The antibody Fv in this study covered a mostly helical surface near the N-terminus of a carboxymuconolactone decarboxylase family protein from Solirubrobacter. The patch took in the start of the chain, stretches of helix rich in charged residues, and a short loop.

Target sequence: MNEQLFERGIEIREKMWGPAGARDKVEAATPFSRPLEDLVTVYCFGETWGREQELSHDIRSMLTIGMLIALGRSHEIRVHVQGALANGVTIEQIREVLLHSAIYCGIPAAVDAFRNAEAVLTELGEL

Starting heavy and light chains: VH: EVQLQQSGTVLARPGTSVKMSCKASGYTFTDYFMHWVKQRPGQGLEWIGSILPGNGQTNYKQKFKGKAKLTAVTSASTAYMEVNSLTNEDSAVYYCTRFSSSRKISYWGQGTLVTVSA VL: DIQMTQTTSSLSASLGDRVTIGCRASQDVYFILNWYQQKPDGAVRLLIYYASKLASGVPSRFSGSGSGTHFSLTISNLEQEDIGTYFCHQRYTLPHTFGSGTKLEIK

Folding the sequences together gives this model.
Amino acid sequence: MNEQLFERGIEIREKMWGPAGARDKVEAATPFSRPLEDLVTVYCFGETWGREQELSHDIRSMLTIGMLIALGRSHEIRVHVQGALANGVTIEQIREVLLHSAIYCGIPAAVDAFRNAEAVLTELGEL
Amino acid sequence: EVQLQQSGTVLARPGTSVKMSCKASGYTFTDYFMHWVKQRPGQGLEWIGSILPGNGQTNYKQKFKGKAKLTAVTSASTAYMEVNSLTNEDSAVYYCTRFSSSRKISYWGQGTLVTVSA
Amino acid sequence: DIQMTQTTSSLSASLGDRVTIGCRASQDVYFILNWYQQKPDGAVRLLIYYASKLASGVPSRFSGSGSGTHFSLTISNLEQEDIGTYFCHQRYTLPHTFGSGTKLEIK
Repeated sequence: MNEQLFERGIEIREKMWGPAGARDKVEAATPFSRPLEDLVTVYCFGETWGREQELSHDIRSMLTIGMLIALGRSHEIRVHVQGALANGVTIEQIREVLLHSAIYCGIPAAVDAFRNAEAVLTELGEL
Repeated sequence: EVQLQQSGTVLARPGTSVKMSCKASGYTFTDYFMHWVKQRPGQGLEWIGSILPGNGQTNYKQKFKGKAKLTAVTSASTAYMEVNSLTNEDSAVYYCTRFSSSRKISYWGQGTLVTVSA
Repeated sequence: DIQMTQTTSSLSASLGDRVTIGCRASQDVYFILNWYQQKPDGAVRLLIYYASKLASGVPSRFSGSGSGTHFSLTISNLEQEDIGTYFCHQRYTLPHTFGSGTKLEIK
């Protein structure tokens, strides 16, 4: 496991979700789950999200939300709406991503996405 | 500055329970796991478990499941550990500890000495 | 559980000496290994994190090396204040586990 990419991945996760969603969460992994946490930290965040010169984090957040809507991953939608705010995505931009998904993912997927986004934004005090 | 202040020495009889405290200051209590560590006289350190005060998530070493109970009161910035059914094997110093976000600093309480005797 | 083994339980050395303390993990912990010093009064201090990185405020005469399953802590130019017990600690998976400790005495 590459230490530099691991630390970069932790930095990005901490920016998006704080300490409890980053290093502390990874260190609380069980033997069963730790390999997935390593893959997520090193490959997802360290390597891919670490390419911010090629595509900035705000754009990556909006792209990620769109893909999660298409996959119907309600929990992950809530997680990444929170992360998107930390990356400077505005509430208006989040709404536009959700509206766009109605066209390409279908109305039921968009309704679920609006419900989940509104819930987390309200919980965070943003609405 | 981060500080972890633990409750004082406990003299206890076998079969009873003890509840000890760790009051945290200088950081956002809800955002970090608090860990508990046991050290018997003349022995090494043994991890007991951890708690994330923000949501109450706990992790325990298998031998301490049902033996130790970790809780937190967020309004008081205080973590607690209760050890039940005390035996001589539970006579130890118990520490609370947490790492800084960067892992460059490890914060430790001063320890709570528990002595179990008839 | 990942077992952490420190085969040397006590070690006696002179001021100015260079000492090395070993630690072995029963399975791969990559670089996720810490070293702690416990003073005789019970106070515990982090010395090394991530196998080789110096913790805040720790003198550069302390160093760590290794990865995977084999690790060492080296103390160069031993000083009186270095008396204590040294523990390795893995935080790669739950339960987090400590080595049994190596007690360092100055003769």

Numbering runs sequentially along each chain, not by an antibody convention. All structures and changes in binding were computed, and none was confirmed by measurement.

Round 1 combined heavy-chain Y32->L with light-chain Y92->D. Y32 had rested on target P19, while Y92 lay against target R34 and D38 and hydrogen-bonded to both. Prediction placed the pair far below the running best, then still the starting design. No reliable pose emerged, so the cost of losing either ring could not be traced.

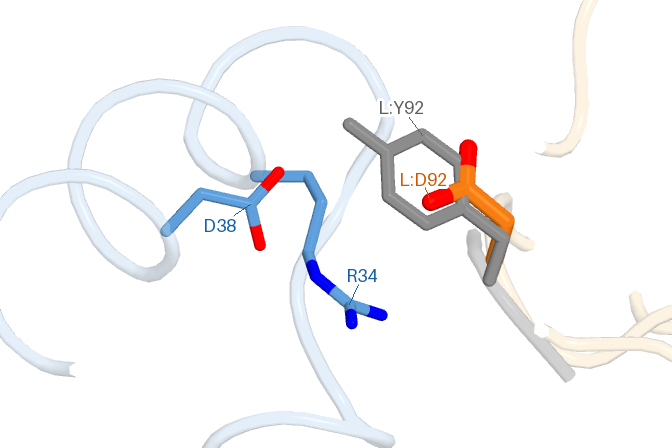
Light-chain Y92->D overlaid on the earlier pose near target R34 and D38, with the old side chain gray, the new one orange and target residues blue. Here and below, any dashes link polar atoms that lie close in one sampled model; the discussion ignores those that don't recur across predictions.

Round 2 made heavy-chain L52->R and N59->F. L52 had leaned on target A20, and N59 had only grazed target A28. The complex was predicted to bind much less tightly than the running best. Its geometry was uncertain, though larger side chains may have fitted poorly opposite these alanines.

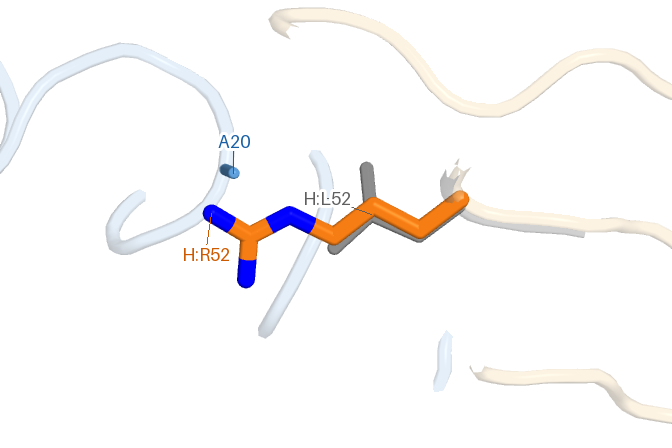
Heavy-chain L52->R overlaid on the earlier pose beside target A20.

Round 3 introduced light-chain Y92->L and L94->F. Y92 had held target R34 and D38, while L94 touched target A28 and shared a backbone hydrogen bond with A29. The computed call was much weaker binding. The model could not place the antibody with confidence, leaving no contacts to interpret.

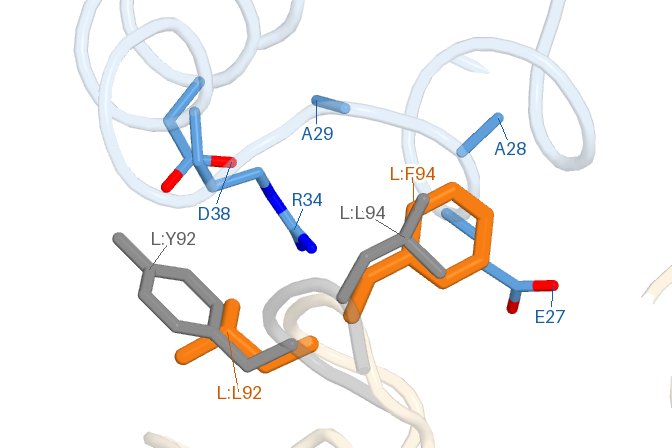
Light-chain L94->F and Y92->L with target E27, A28, A29, R34 and D38.

Round 4 tried heavy-chain S102->D and R103->A. S102 had brushed target R23. R103 had formed salt bridges with target D24 and E27, but also pressed against the positive R23. Predicted binding improved greatly, and this became the running best. D102 remained peripheral, and A103 kept contact with R23. Light-chain Y50 traded its hydrogen bond to target E7 for one to E27 and settled against F6 and R23. Relieving the repulsion between arginines plausibly outweighed the lost salt bridges, although the added negative charge may also have helped.

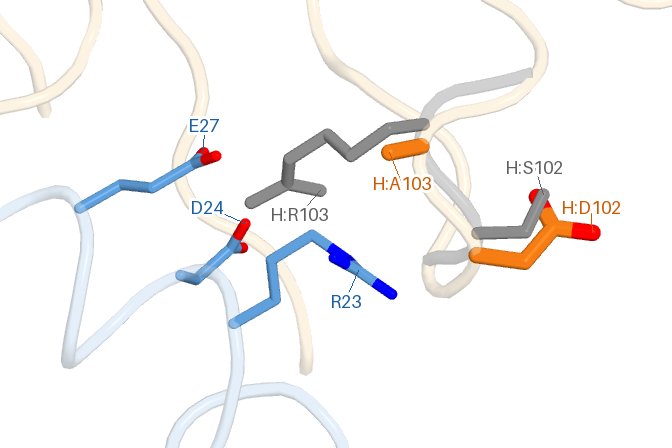
Heavy-chain R103->A and S102->D with target R23, D24 and E27.

Round 5 paired heavy-chain L52->I with light-chain Y50->I. L52 had touched target A20, while Y50 contacted target F6, E7 and R23 and hydrogen-bonded to R23 and E27. Modelling placed the pair above the running best, and both mutations were kept. I52 made no lasting contact, and I50 lay against target E3 and E7. Meanwhile heavy-chain F33 reached target A20, heavy-chain S101 reached P19, and light-chain I32 reached F6. Closer packing by these neighbours may have repaid the lost hydrogen bonds.

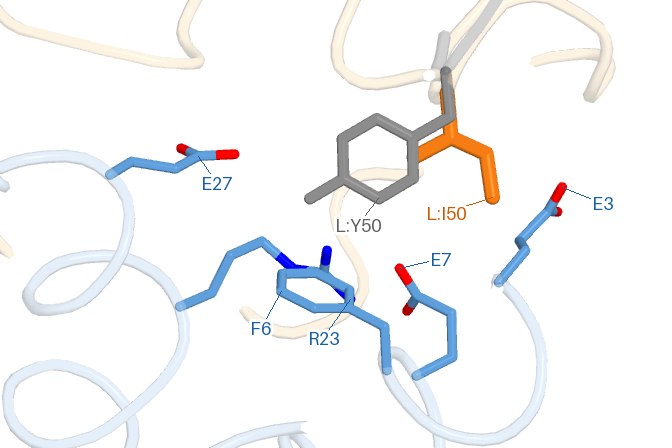
Light-chain Y50->I with target E3, F6, E7, R23 and E27.

Round 6 made heavy-chain Y32->L and S101->T. Both original residues had touched target P19, and S101 also hydrogen-bonded to E14 and, through a backbone bond, to R23. The complex was predicted to bind far less tightly, so the round 5 design stayed. L32 still met P19, but T101 lost both bonds. The pose shifted, and heavy-chain D31 and F33 let go of target A20. The serine's site may have been too tight for an extra methyl group, though Y32->L could share the blame.

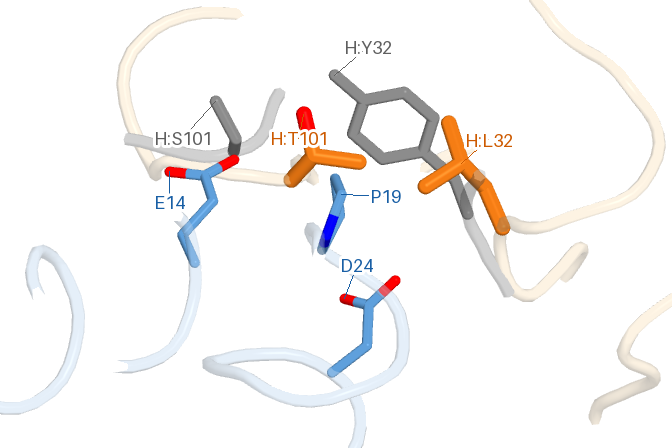
Heavy-chain S101->T and Y32->L with target E14, P19 and D24.

Round 7 introduced light-chain R91->K and L94->S. R91 had formed a salt bridge with target E27, and L94 had held target A28 and A29. The computed call was sharply weaker binding. The antibody moved, neither new residue kept a stable contact, and heavy-chain F33 left target A28. Lysine preserved the charge, but perhaps could not match arginine's reach, and serine offered little nonpolar surface.

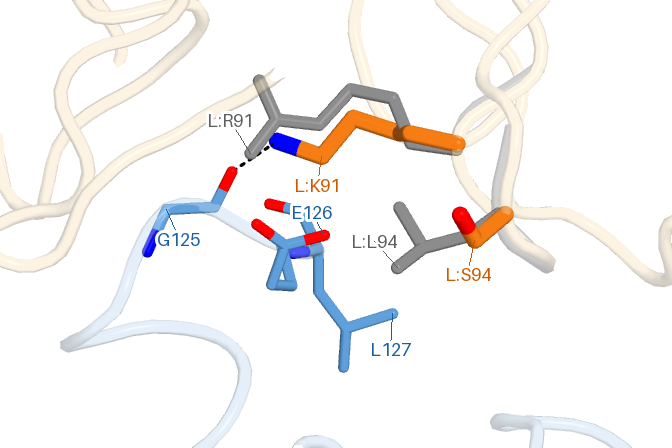
Light-chain R91->K and L94->S, with the old binder overlaid on the new pose, near target G125, E126 and L127.

Round 8 tried light-chain Y30->F and R91->E. Y30 had rested on target M1, and R91 had paired with target E27. Predicted binding deteriorated against the running best. F30 still touched M1, while E91 gained a backbone hydrogen bond to target R34 but put negative charge beside E27. Heavy-chain S101 also lost target E14 and P19. Turning attraction into repulsion was the likeliest cost.

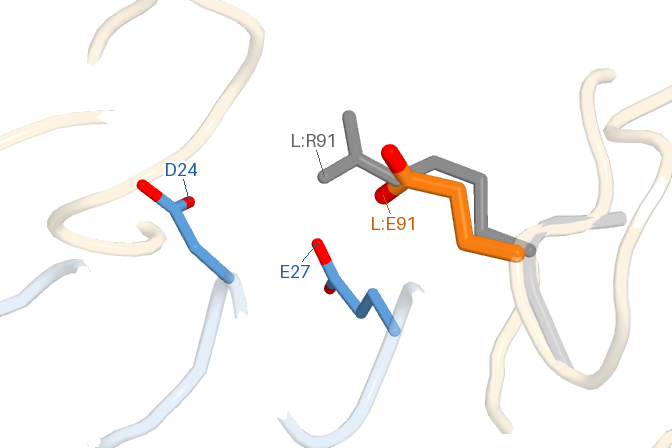
Light-chain R91->E with target D24 and E27.

Round 9 combined heavy-chain Y32->W, replacing the ring on target P19, with light-chain R91->Y, replacing the partner of target E27. Prediction placed the pair far below the running best. Both new rings kept those neighbours, and Y91 made a backbone hydrogen bond to target R34. However, the salt bridge vanished, and heavy-chain S101 lost target E14, P19 and R23. Bulkier rings apparently could not replace these specific polar contacts.

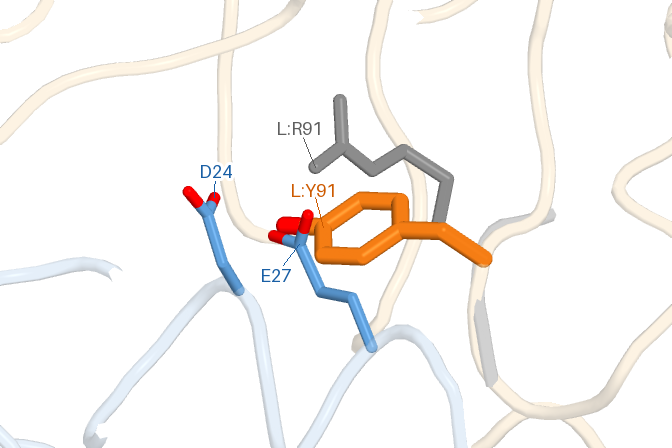
Light-chain R91->Y with target D24 and E27.

Round 10 made light-chain F31->Y and L94->Q. F31 had nestled against target M1, E3 and F6, and L94 against the target's A28 and A29. The complex was predicted to bind less tightly than the running best. Q94 preserved the leucine's contacts, but both Y31 and light-chain I32 lost target F6. Added polarity may have suited these nonpolar spots poorly.

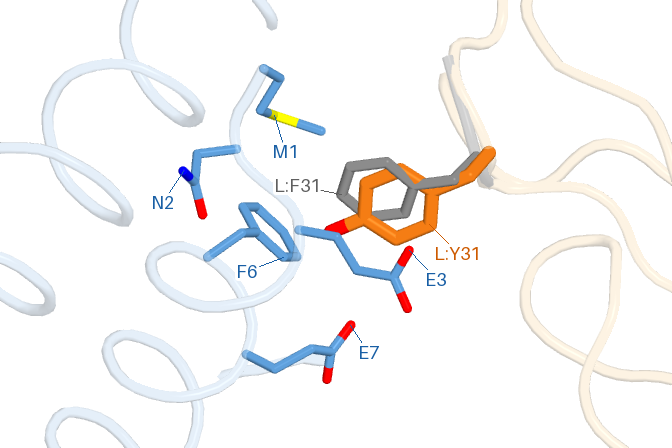
Light-chain F31->Y with target M1, N2, E3, F6 and E7.

Round 11 introduced light-chain Y30->N and Y92->F. Y30 had touched target M1, and Y92 had engaged target R34 and D38. The computed call was essentially unchanged binding, and the running best stayed. N30 still met M1, while F92 kept its packing and backbone bond with R34 but lost D38. Unless the two effects cancelled, neither the ring at 30 nor the hydroxyl at 92 contributed much.

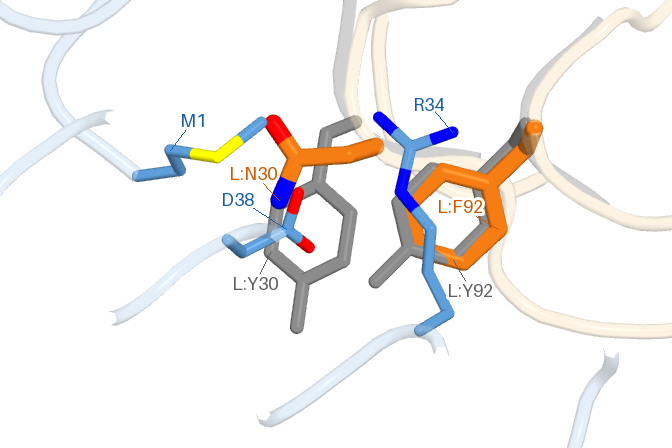
Light-chain Y92->F and Y30->N with target M1, R34 and D38.

Round 12 tried light-chain Y92->D and L94->V, replacing the ring against target R34 and D38 and the leucine beside target A28 and A29. Predicted binding deteriorated steeply. D92 lost D38 but gained a salt bridge with R34, and V94 kept the leucine's contacts and added target T30. These contacts did not explain the drop, although every variant without an aromatic ring at 92 had fared badly.

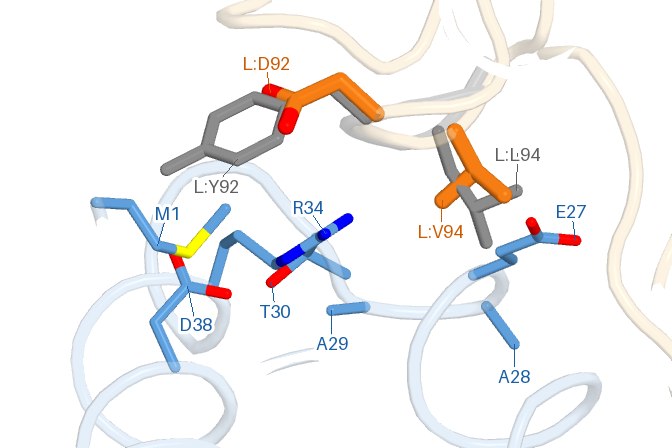
Light-chain L94->V and Y92->D with target M1, E27, A28, A29, T30, R34 and D38.

Round 13 paired heavy-chain S101->M with light-chain H96->Y. S101 had contacted target E14, P19 and R23, and H96 had hydrogen-bonded to the backbone of target E27. Modelling placed the pair far below the running best and gave no trustworthy pose. Both side chains grew, so crowding was plausible, in keeping with the threonine tried at 101.

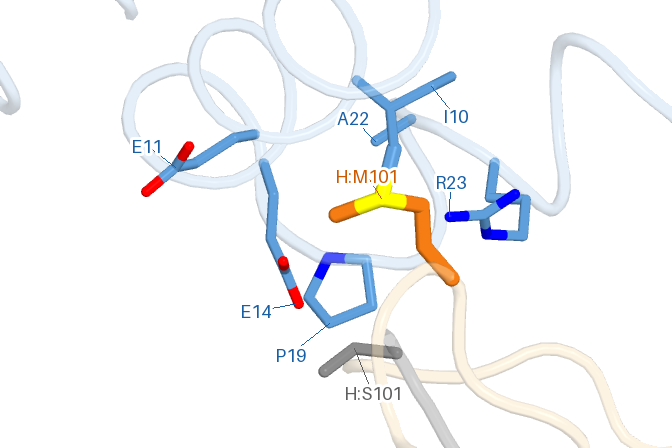
Heavy-chain S101->M with target I10, E11, E14, P19, A22 and R23.

Round 14 made heavy-chain F99->N and I105->K, two CDR-H3 positions with no persistent target contact. The complex was predicted to bind more tightly, and it became the running best. Neither new residue held on to the target either, so contacts offered no explanation. An indirect effect on loop shape or charge was possible.

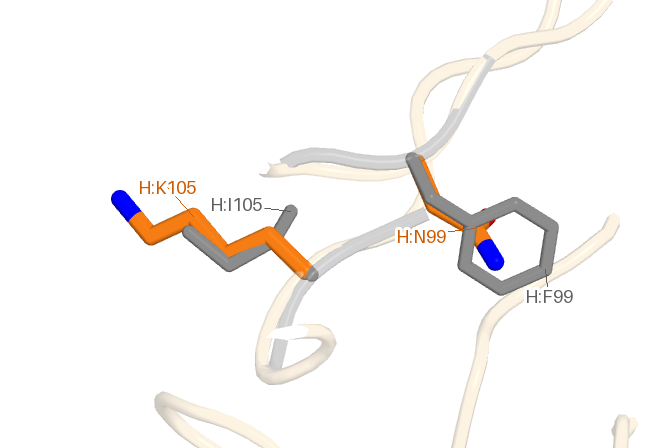
Heavy-chain F99->N and I105->K, with no target residue close enough to be drawn.

The round 14 design was the best overall, with a confidently modelled interface and predicted binding far better than the start. It carried heavy-chain L52->I, F99->N, S102->D, R103->A and I105->K, plus light-chain Y50->I.

Final sequences: VH: EVQLQQSGTVLARPGTSVKMSCKASGYTFTDYFMHWVKQRPGQGLEWIGSIIPGNGQTNYKQKFKGKAKLTAVTSASTAYMEVNSLTNEDSAVYYCTRNSSDAKKSYWGQGTLVTVSA VL: DIQMTQTTSSLSASLGDRVTIGCRASQDVYFILNWYQQKPDGAVRLLIYIASKLASGVPSRFSGSGSGTHFSLTISNLEQEDIGTYFCHQRYTLPHTFGSGTKLEIK

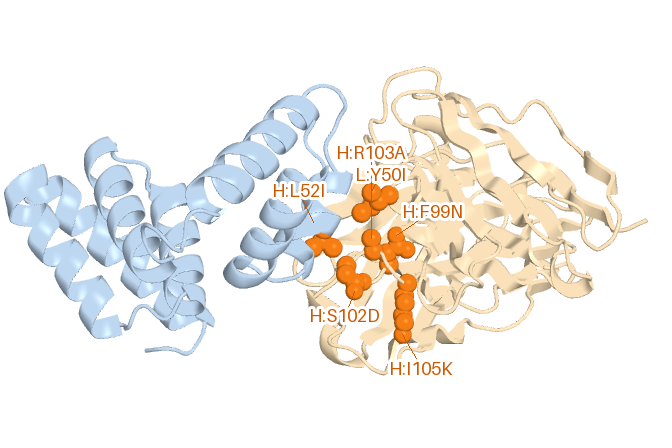
The whole final complex, with the target pale blue, the binder pale orange and side chains that differ from the start as orange spheres.

Since mutations always came in pairs, the preferences at single positions remain inferences. In the heavy chain, the predictions favored tyrosine at 32 against target P19, a small serine at 101 bonding to E14 and R23, and alanine at 103, with aspartate at 102, beside R23. Heavy-chain D31 and F33, never mutated, held target A20, D24 and A28.

In the light chain, they favored arginine at 91 and histidine at 96 for target E27, an aromatic ring at 92 against R34, and leucine at 94 beside A28. Phenylalanine at 31 and isoleucines at 32 and 50 suited the target's N-terminal helix, while position 30 seemed tolerant. The changes to avoid, by these predictions, were positive charge crowding target R23, negative charge facing E27, extra bulk at heavy-chain 101, and added polarity against F6.